# Substitutions in a minibinder against human Hikeshi

The target was human protein Hikeshi (HIKESHI).

Target sequence: MFGCLVAGRLVQTAAQQVAEDKFVFDLPDYESINHVVVFMLGTIPFPEGMGGSVYFSYPDSNGMPVWQLLGFVTNGKPSAIFKISGLKSGEGSQHPFGAMNIVRTPSVAQIGISVELLDSMAQQTPVGNAAVSSVDSFTQFTQKMLDNFYNFASSFAVSQAQMTPSPSEMFIPANVVLKWYENFQRRLAQNPLFW

Starting minibinder: SVEELAEEIRLALQYVQRIYERAKKLLEQGDVEKALRRLQLAYKWAKIALERAQELGLTELIEEAQELIQQIEELMEKIRESQ

Computed backbone of the complex, before any changes:
């Protein structure tokens, strides 16, 4: 049904059902997260006339959850990228005395998905700075991840003259990594949703 | 893989089962309108899960989905008869 992706983390595909029509993913160490992707896995869609309202929840200074509407996913728009970096600033940066007077809260936030009628969702207004163009922003995010991976992997490349024959060790030639990177970039540019 | 698709279908049927159980509790509390809304949601997803299981030939999931659909239909019919 639902997926949740943060850069540099494993994709989450098994949402916790917290109510009959509400599903959550935990985001540990959420203060280090700038963007989150929420998407439909593709086998089980929303029922006809329904969609998902996507919320971000973080613990306030009292440890109580604060829920903010990020936006929506639907069968017609099955993925979206949300910027959450600006939404978590109120806990520790906007209230200098409030943060000092309170026992530290857990650093776990949640992404919530509420399954609702499309007509009900149309009456809701997301927080103003969370919405990002799902296609263009996801493409840019993926590009930056790919560039980072390529630069990291390339720093460990060895020439054939430096390799020792060892049946227990396997080496990846740097050109294989580059070829994979170039192929992935081309496919993504042709179809940003091929993934 | 077929196993990953089966896992998604299985998880969806677990969600439907929990919705069905919630609907039964709402009926015990006398909240018929909320119970029927839950059953209609459960029914729609169970039918989708059945269709996907049939497309993949997943016999055990087909049987699970059919049993759950029957339970939902029986409960909705009981509601209509009590109105």
């Amino acid at each position: 049904m639902f997926g949740c992706l943060v850069a540099g983390r494993l994709v989450q595909t098994a949402a916790q059902q917290v109510a009959e029509d509400k599903f959550v993913f935990d985001l540990p160490d959420y203060e280090s997260i700038n963007h989150v992707v929420v998407f439909m896995l593709g086998t089980i869609p929303f029922p006809e006339g329904m969609g998902g309202s996507v919320y971000f929840s973080y613990p306030d200074s009292n440890g109580m959850p604060v829920w903010q509407l990020l936006g929506f996913v639907t069968n017609g728009k099955p993925s979206a990228i949300f910027k959450i970096s600006g939404l978590k600033s109120g806990e520790g940066s906007q209230h200098p005395f409030g943060a000092m007077n309170i026992v530290r809260t857990p650093s776990v936030a949640q992404i919530g998905i509420s399954v609702e009628l499309l007509d009900s969702m149309a009456q809701q207004t997301p927080v103003g700075n969370a919405a990002v163009s799902s296609v263009d922003s996801f493409t840019q995010f993926t590009q930056k991840m790919l560039d980072n991976f390529y630069n990291f992997a390339s720093s460990f490349a060895v020439s054939q003259a430096q390799m020792t024959p060892s049946p227990s060790e396997m080496f990846i030639p740097a050109n294989v990594v580059l070829k994979w990177y170039e192929n992935f970039q081309r496919r993504l540019a042709q179809n940003p949703l091929f993934w | 893989s077929v196993e990953e698709l089966a896992e998604e279908i299985r998880l969806a049927l677990q969600y439907v089962q929990r919705i069905y159980e919630r609907a039964k509790k709402l009926l015990e509390q006398g909240d018929v309108e909320k119970a029927l809304r839950r059953l209609q949601l459960a029914y729609k997803w169970a039918k989708i899960a059945l269709e996907r299981a049939q497309e993949l030939g997943l016999t055990e999931l087909i049987e699970e989905a059919q049993e759950l659909i029957q339970q939902i239909e029986e409960l909705m019919e009981k509601i209509r008869e009590s109105q």

All structures and binding effects described here were computed, and none was measured.

## Mutant 1: Q14E and R37M

With Q14E and R37M, the binder was predicted to bind less strongly than the starting design. Neither Q14 on helix 1 nor R37 on helix 2 had a stable contact with the target. Afterwards, E14 only grazed target Q17, and M37 still had no partner. Both substitutions made the binder more negative, but the contacts did not explain the loss. The starting sequence remained the working design.

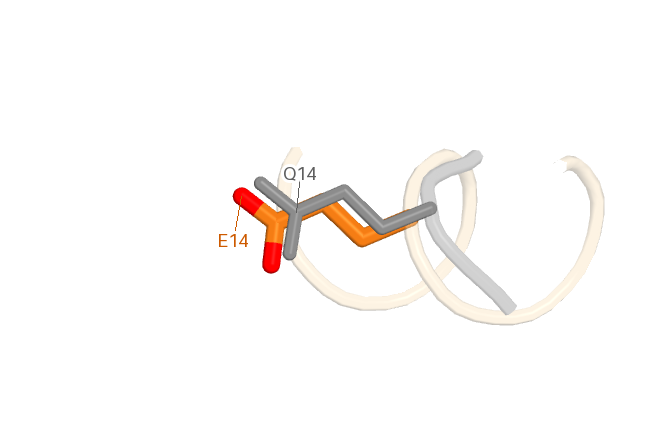
Binder Q14E, with the old side chain gray and the new one orange; target residues, blue in the close-ups, are too distant to appear here. Throughout, dashed lines are the polar contacts of just the one model drawn; the discussion ignores those that don't recur across predictions.

## Mutant 2: Q14E and I19M

Q14E and I19M gave a poorer predicted binder than the working design and were dropped. E14 made no lasting target contact, and M19 on helix 1 rested against target E20, as isoleucine had. On helix 2, binder L41 gained contact with target E20, while binder W45 lost its hydrogen bond to the backbone of target P45. That lost bond may have contributed, though neither substitution could be singled out.

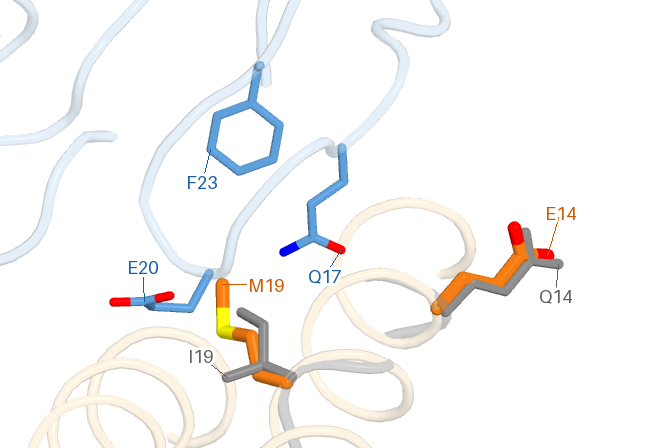
Binder I19M and Q14E near target Q17, E20 and F23, with the old binder superimposed on the new pose.

## Mutant 3: W45I and R52T

For W45I and R52T, the computed consequence for complex formation was a large loss. Both positions lay on helix 2. W45 had packed against target M1, F23, P47 and V115 and hydrogen-bonded to the backbone of target P45. R52 had leaned on target T43 and bonded to its backbone.

The mutant could not be placed reliably on the target and was discarded. Isoleucine lacks tryptophan's broad ring and NH donor, and threonine lacks arginine's reach, so either change could have removed an anchor.

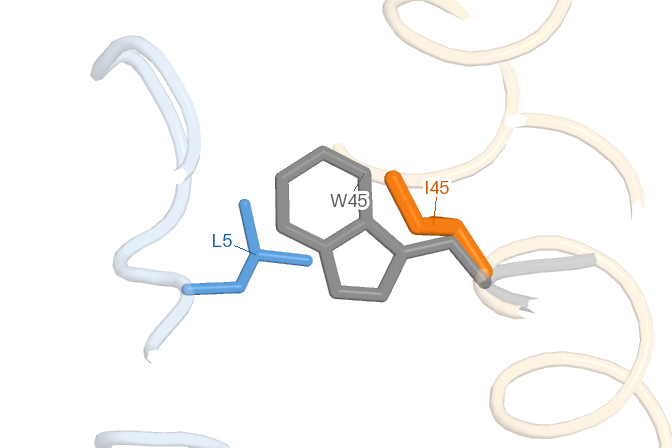
Binder W45I with target L5, the old binder overlaid on the new pose.

## Mutant 4: L5T, Y15W and K44Y

Relative to the working design, the mutant with L5T, Y15W and K44Y was predicted to bind far worse. On helix 1, L5 had only brushed target T43, whereas Y15 had packed against target M1, Q17 and F23 and hydrogen-bonded to the backbone of target A15. K44 on helix 2 had lain against target P47.

No dependable binding pose emerged, so the new contacts were unknown. Losing the tyrosine hydroxyl was one plausible cause. None of the three was kept.

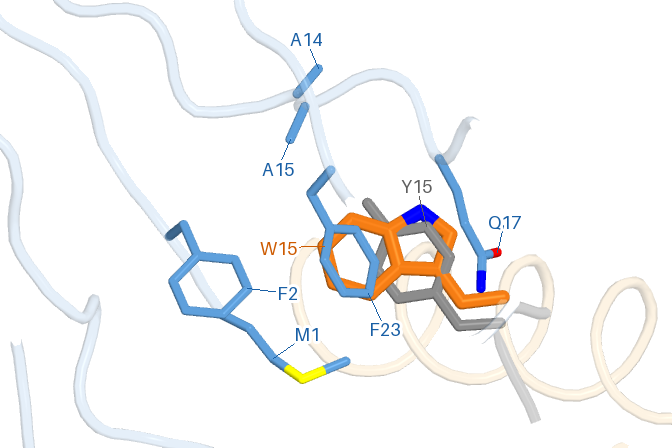
Binder Y15W among target M1, F2, A14, A15, Q17 and F23.

## Mutant 5: Q14E and E51L

Engineered into the working design, Q14E and E51L loosened predicted binding and were set aside. Neither position 14 nor position 51, on helix 2, held a steady target contact before or after, so the contacts offered no explanation.

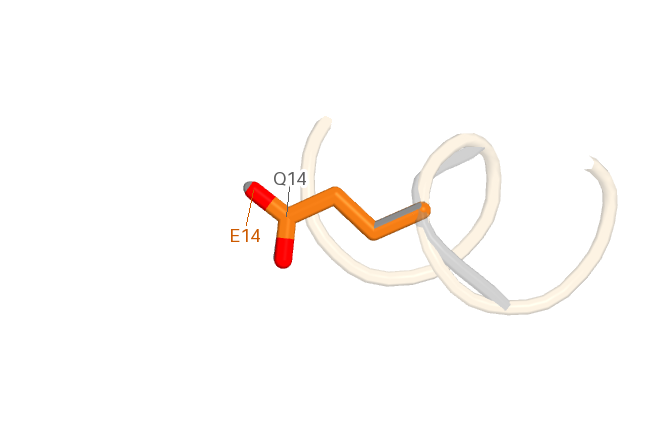
Binder Q14E, with the old binder overlaid on the new pose and no target residue near enough to draw.

## Mutant 6: L11R, Q14E, K34E and R38A

With L11R, Q14E, K34E and R38A, the binder was expected to bind far more strongly. On helix 1, R11 kept leucine's packing against target A14 and added a hydrogen bond to the backbone of target T13, as a long side chain with a donor tip can. On helix 2, R38 had packed and formed a salt bridge with target E20. A38 scarcely reached that glutamate, but binder L41 now packed against it. E34 and E14, like their predecessors, had no steady target partner.

The new hydrogen bond or the smaller residue at position 38 may have helped, but no substitution's share was isolated. All four entered the working design, including Q14E, previously seen only in losing combinations.

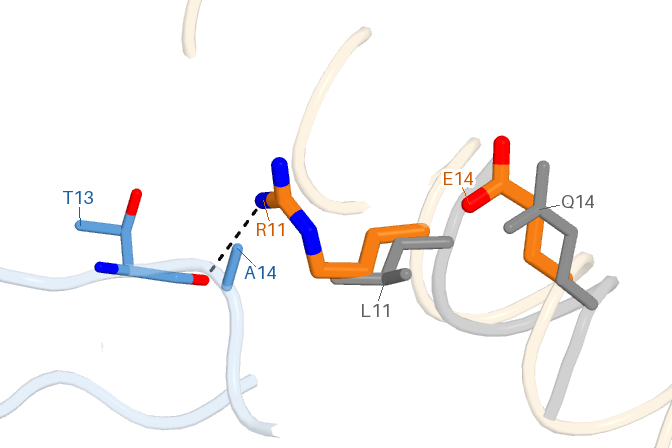
Binder L11R and Q14E with target T13 and A14.

## Mutant 7: Y15W and E34K

Y15W and E34K made a far poorer predicted binder than the working design and were rejected. W15 still packed against target M1, Q17 and F23 but lost tyrosine's hydrogen bond to the backbone of target A15. Position 34 stayed off the target. Binder E8 lost its bonds to the backbones of target M1 and I44, along with its packing against I44, although binder L5, W45 and I48 gained packing.

Both mutants containing Y15W had fared badly, suggesting that the bulkier ring disturbed helix 1's hydrogen bonds in a way extra packing could not offset.

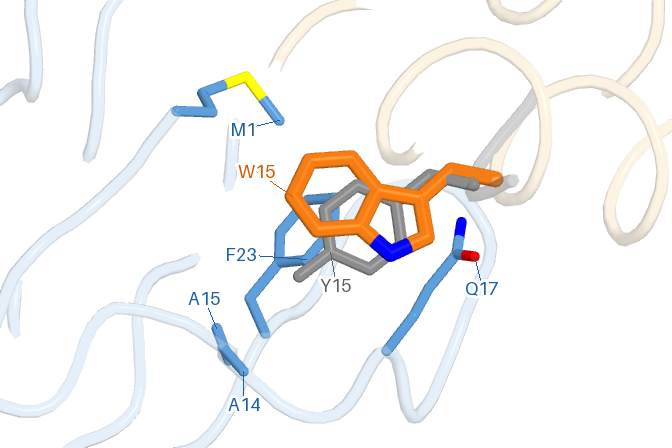
Binder Y15W beside target M1, A14, A15, Q17 and F23.

## Mutant 8: R37H

R37H made essentially no difference to computed complex formation. Arginine had made no stable target contact, and histidine only skimmed target E20, consistent with a peripheral position. The working design kept R37.

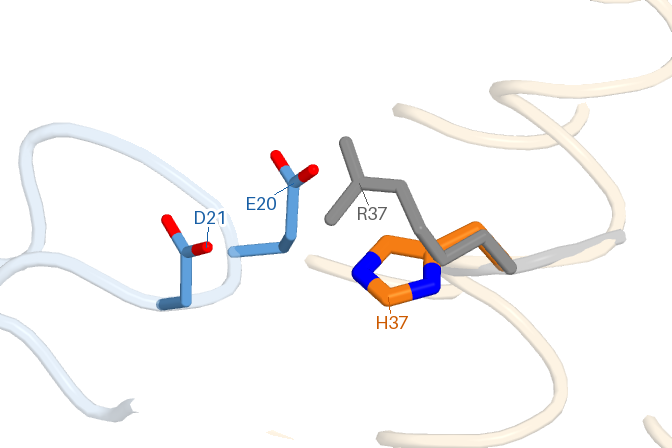
Binder R37H with target E20 and D21.

## Mutant 9: V16I

Relative to the working design, V16I was predicted to bind slightly better, and it was carried forward. Neither side chain at this helix 1 position engaged the target. The backbone of neighbouring binder Y15 gained a hydrogen bond to target Q17, while target E20 lost a salt bridge with binder R22 and packing with binder L41. The extra carbon may have acted indirectly, by adjusting how the helix sat.

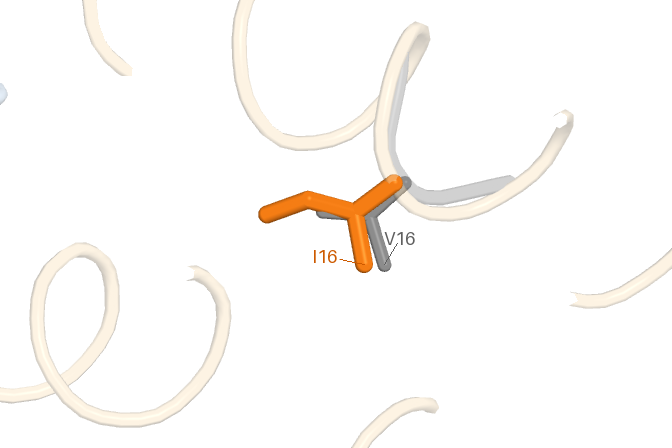
Binder V16I, with no target residue close enough to show.

## Mutant 10: I16V, E34K and R52Q

Introduced into the working design, I16V, E34K and R52Q slightly loosened modelled binding and were not retained. Q52 preserved arginine's packing against target T43 and I44 but not its bond to the T43 backbone, perhaps because glutamine is shorter. K34 just grazed target E20. V16 stayed off the target, but the backbone bond from binder Y15 to target Q17 disappeared. Undoing V16I might by itself have accounted for the small loss.

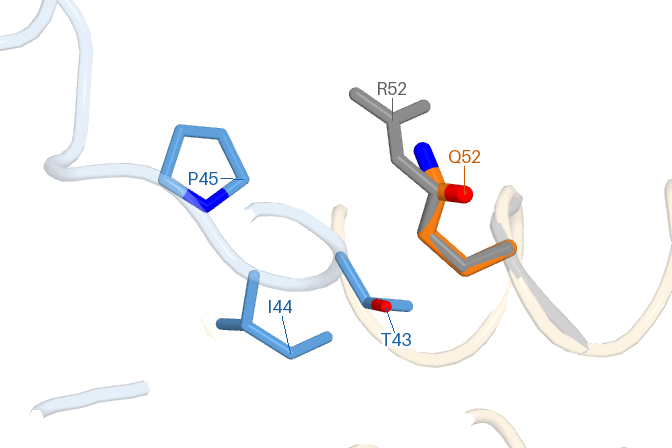
Binder R52Q next to target T43, I44 and P45.

## Mutant 11: R11V and I48F

With R11V and I48F, the binder was predicted to bind far less strongly. V11 lost arginine's contact with target A14. On helix 2, I48 had packed against target I44 and P45, whereas F48 lay against P45 and P47. Binder E8 lost its bonds to the backbones of target M1 and T43, and its packing against M1.

New contacts, from binder E4 to target R187 and W195 and from binder R22 to target E20, did not compensate. The shorter valine or the larger ring may have shifted the binder. Neither was kept.

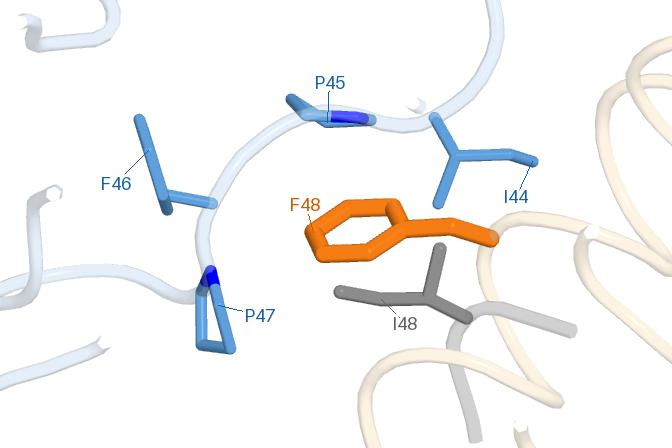
Binder I48F alongside target I44, P45, F46 and P47.

## Mutant 12: A12G, I16V and E34K

A12G, I16V and E34K yielded a poorer predicted binder, leaving the working design unchanged. A12 on helix 1 had nestled against target M1 and I44, which glycine hardly reached. Packing also disappeared between binder E8 and target M1, and between binder R52 and target I44. Positions 16 and 34 remained without steady target contacts. Glycine removes a methyl group and tends to destabilize helices, which plausibly added to the cost of reverting I16.

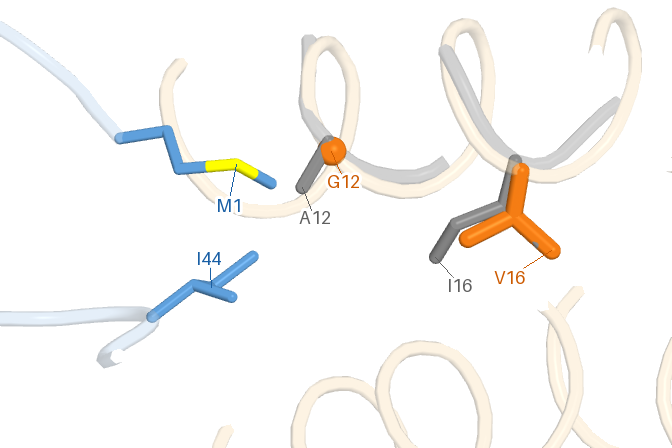
Binder A12G and I16V with target M1 and I44.

## Mutant 13: E4Y, L26R and E34K

For E4Y, L26R and E34K, the computed effect on complex formation was a slight gain, and all three joined the working design. On helix 1, L26 had lacked a target partner, but R26 formed a salt bridge with target E20. Binder R22 and A38 gained packing against that glutamate, and R22 bonded to the backbone of target V18. Positions 4 and 34 made no steady target contact in either form. The added charge pairing was a plausible, though unisolated, source of the gain.

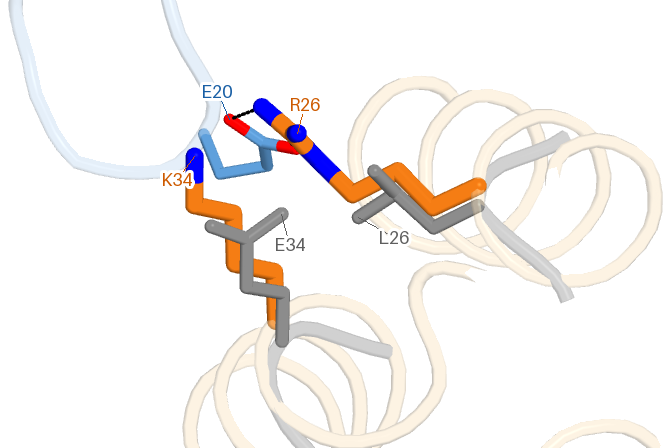
Binder L26R and E34K with target E20.

## Mutant 14: Y15H and R22F

Relative to the working design, the mutant with Y15H and R22F was expected to bind about the same, and it was not adopted. H15 retained packing against target M1, Q17 and F23 and hydrogen-bonded to Q17, but both of Y15's backbone-mediated bonds were gone. R22 had bonded to the backbone of target V18 and touched A19 and E20, whereas F22 packed along target Q17 through E20.

Binder L41 and W45 gained packing, while binder E8 lost its hold on target M1, and R11 its contact with target A14. Gains and losses may have cancelled.

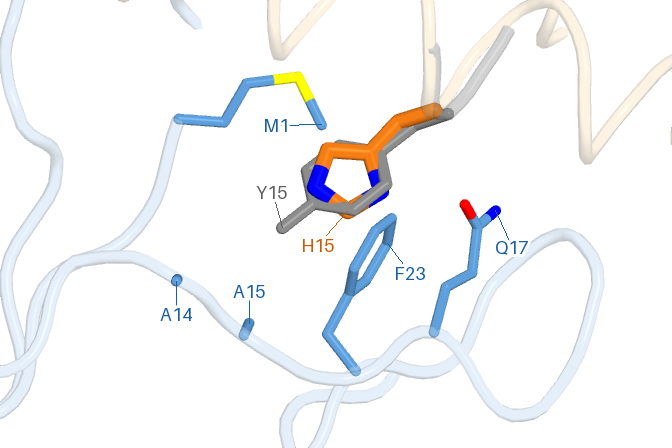
Binder Y15H among target M1, A14, A15, Q17 and F23.

## The final design and what Hikeshi wants from a binder

Mutant 13 was the best overall, with a confidently modelled interface and far better predicted binding than the start. It carried E4Y, L11R, Q14E, V16I, L26R and R38A, with position 34 back at lysine.

Final sequence: SVEYLAEEIRRALEYIQRIYERAKKRLEQGDVEKALRALQLAYKWAKIALERAQELGLTELIEEAQELIQQIEELMEKIRESQ

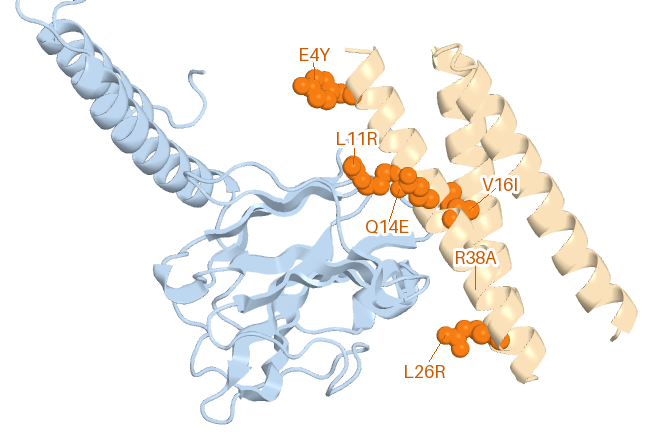
The final complex, with the target pale blue, the binder pale orange and side chains that differ from the start as orange spheres.

The predictions favored keeping the original core, which combined packing with hydrogen bonds to the target's backbone. On helix 1, that meant E8 bonding to target M1, T43 and I44, a small A12 against M1 and I44, and Y15 against M1, Q17 and F23. Histidine was tolerated at position 15 alongside R22F. On helix 2, it meant the broad W45 ring over target M1, F23, P47 and V115, aliphatic I48 against I44 and P45, and the long donor R52 reaching T43.

Around that core, the favored designs had arginine at binder position 11, isoleucine at 16, and arginine at 26 and alanine at 38 facing target E20. Of these, only V16I was tested alone. The predictions disfavored combinations that shrank binder A12 or W45, enlarged Y15 to tryptophan, or paired valine at 11 with phenylalanine at 48.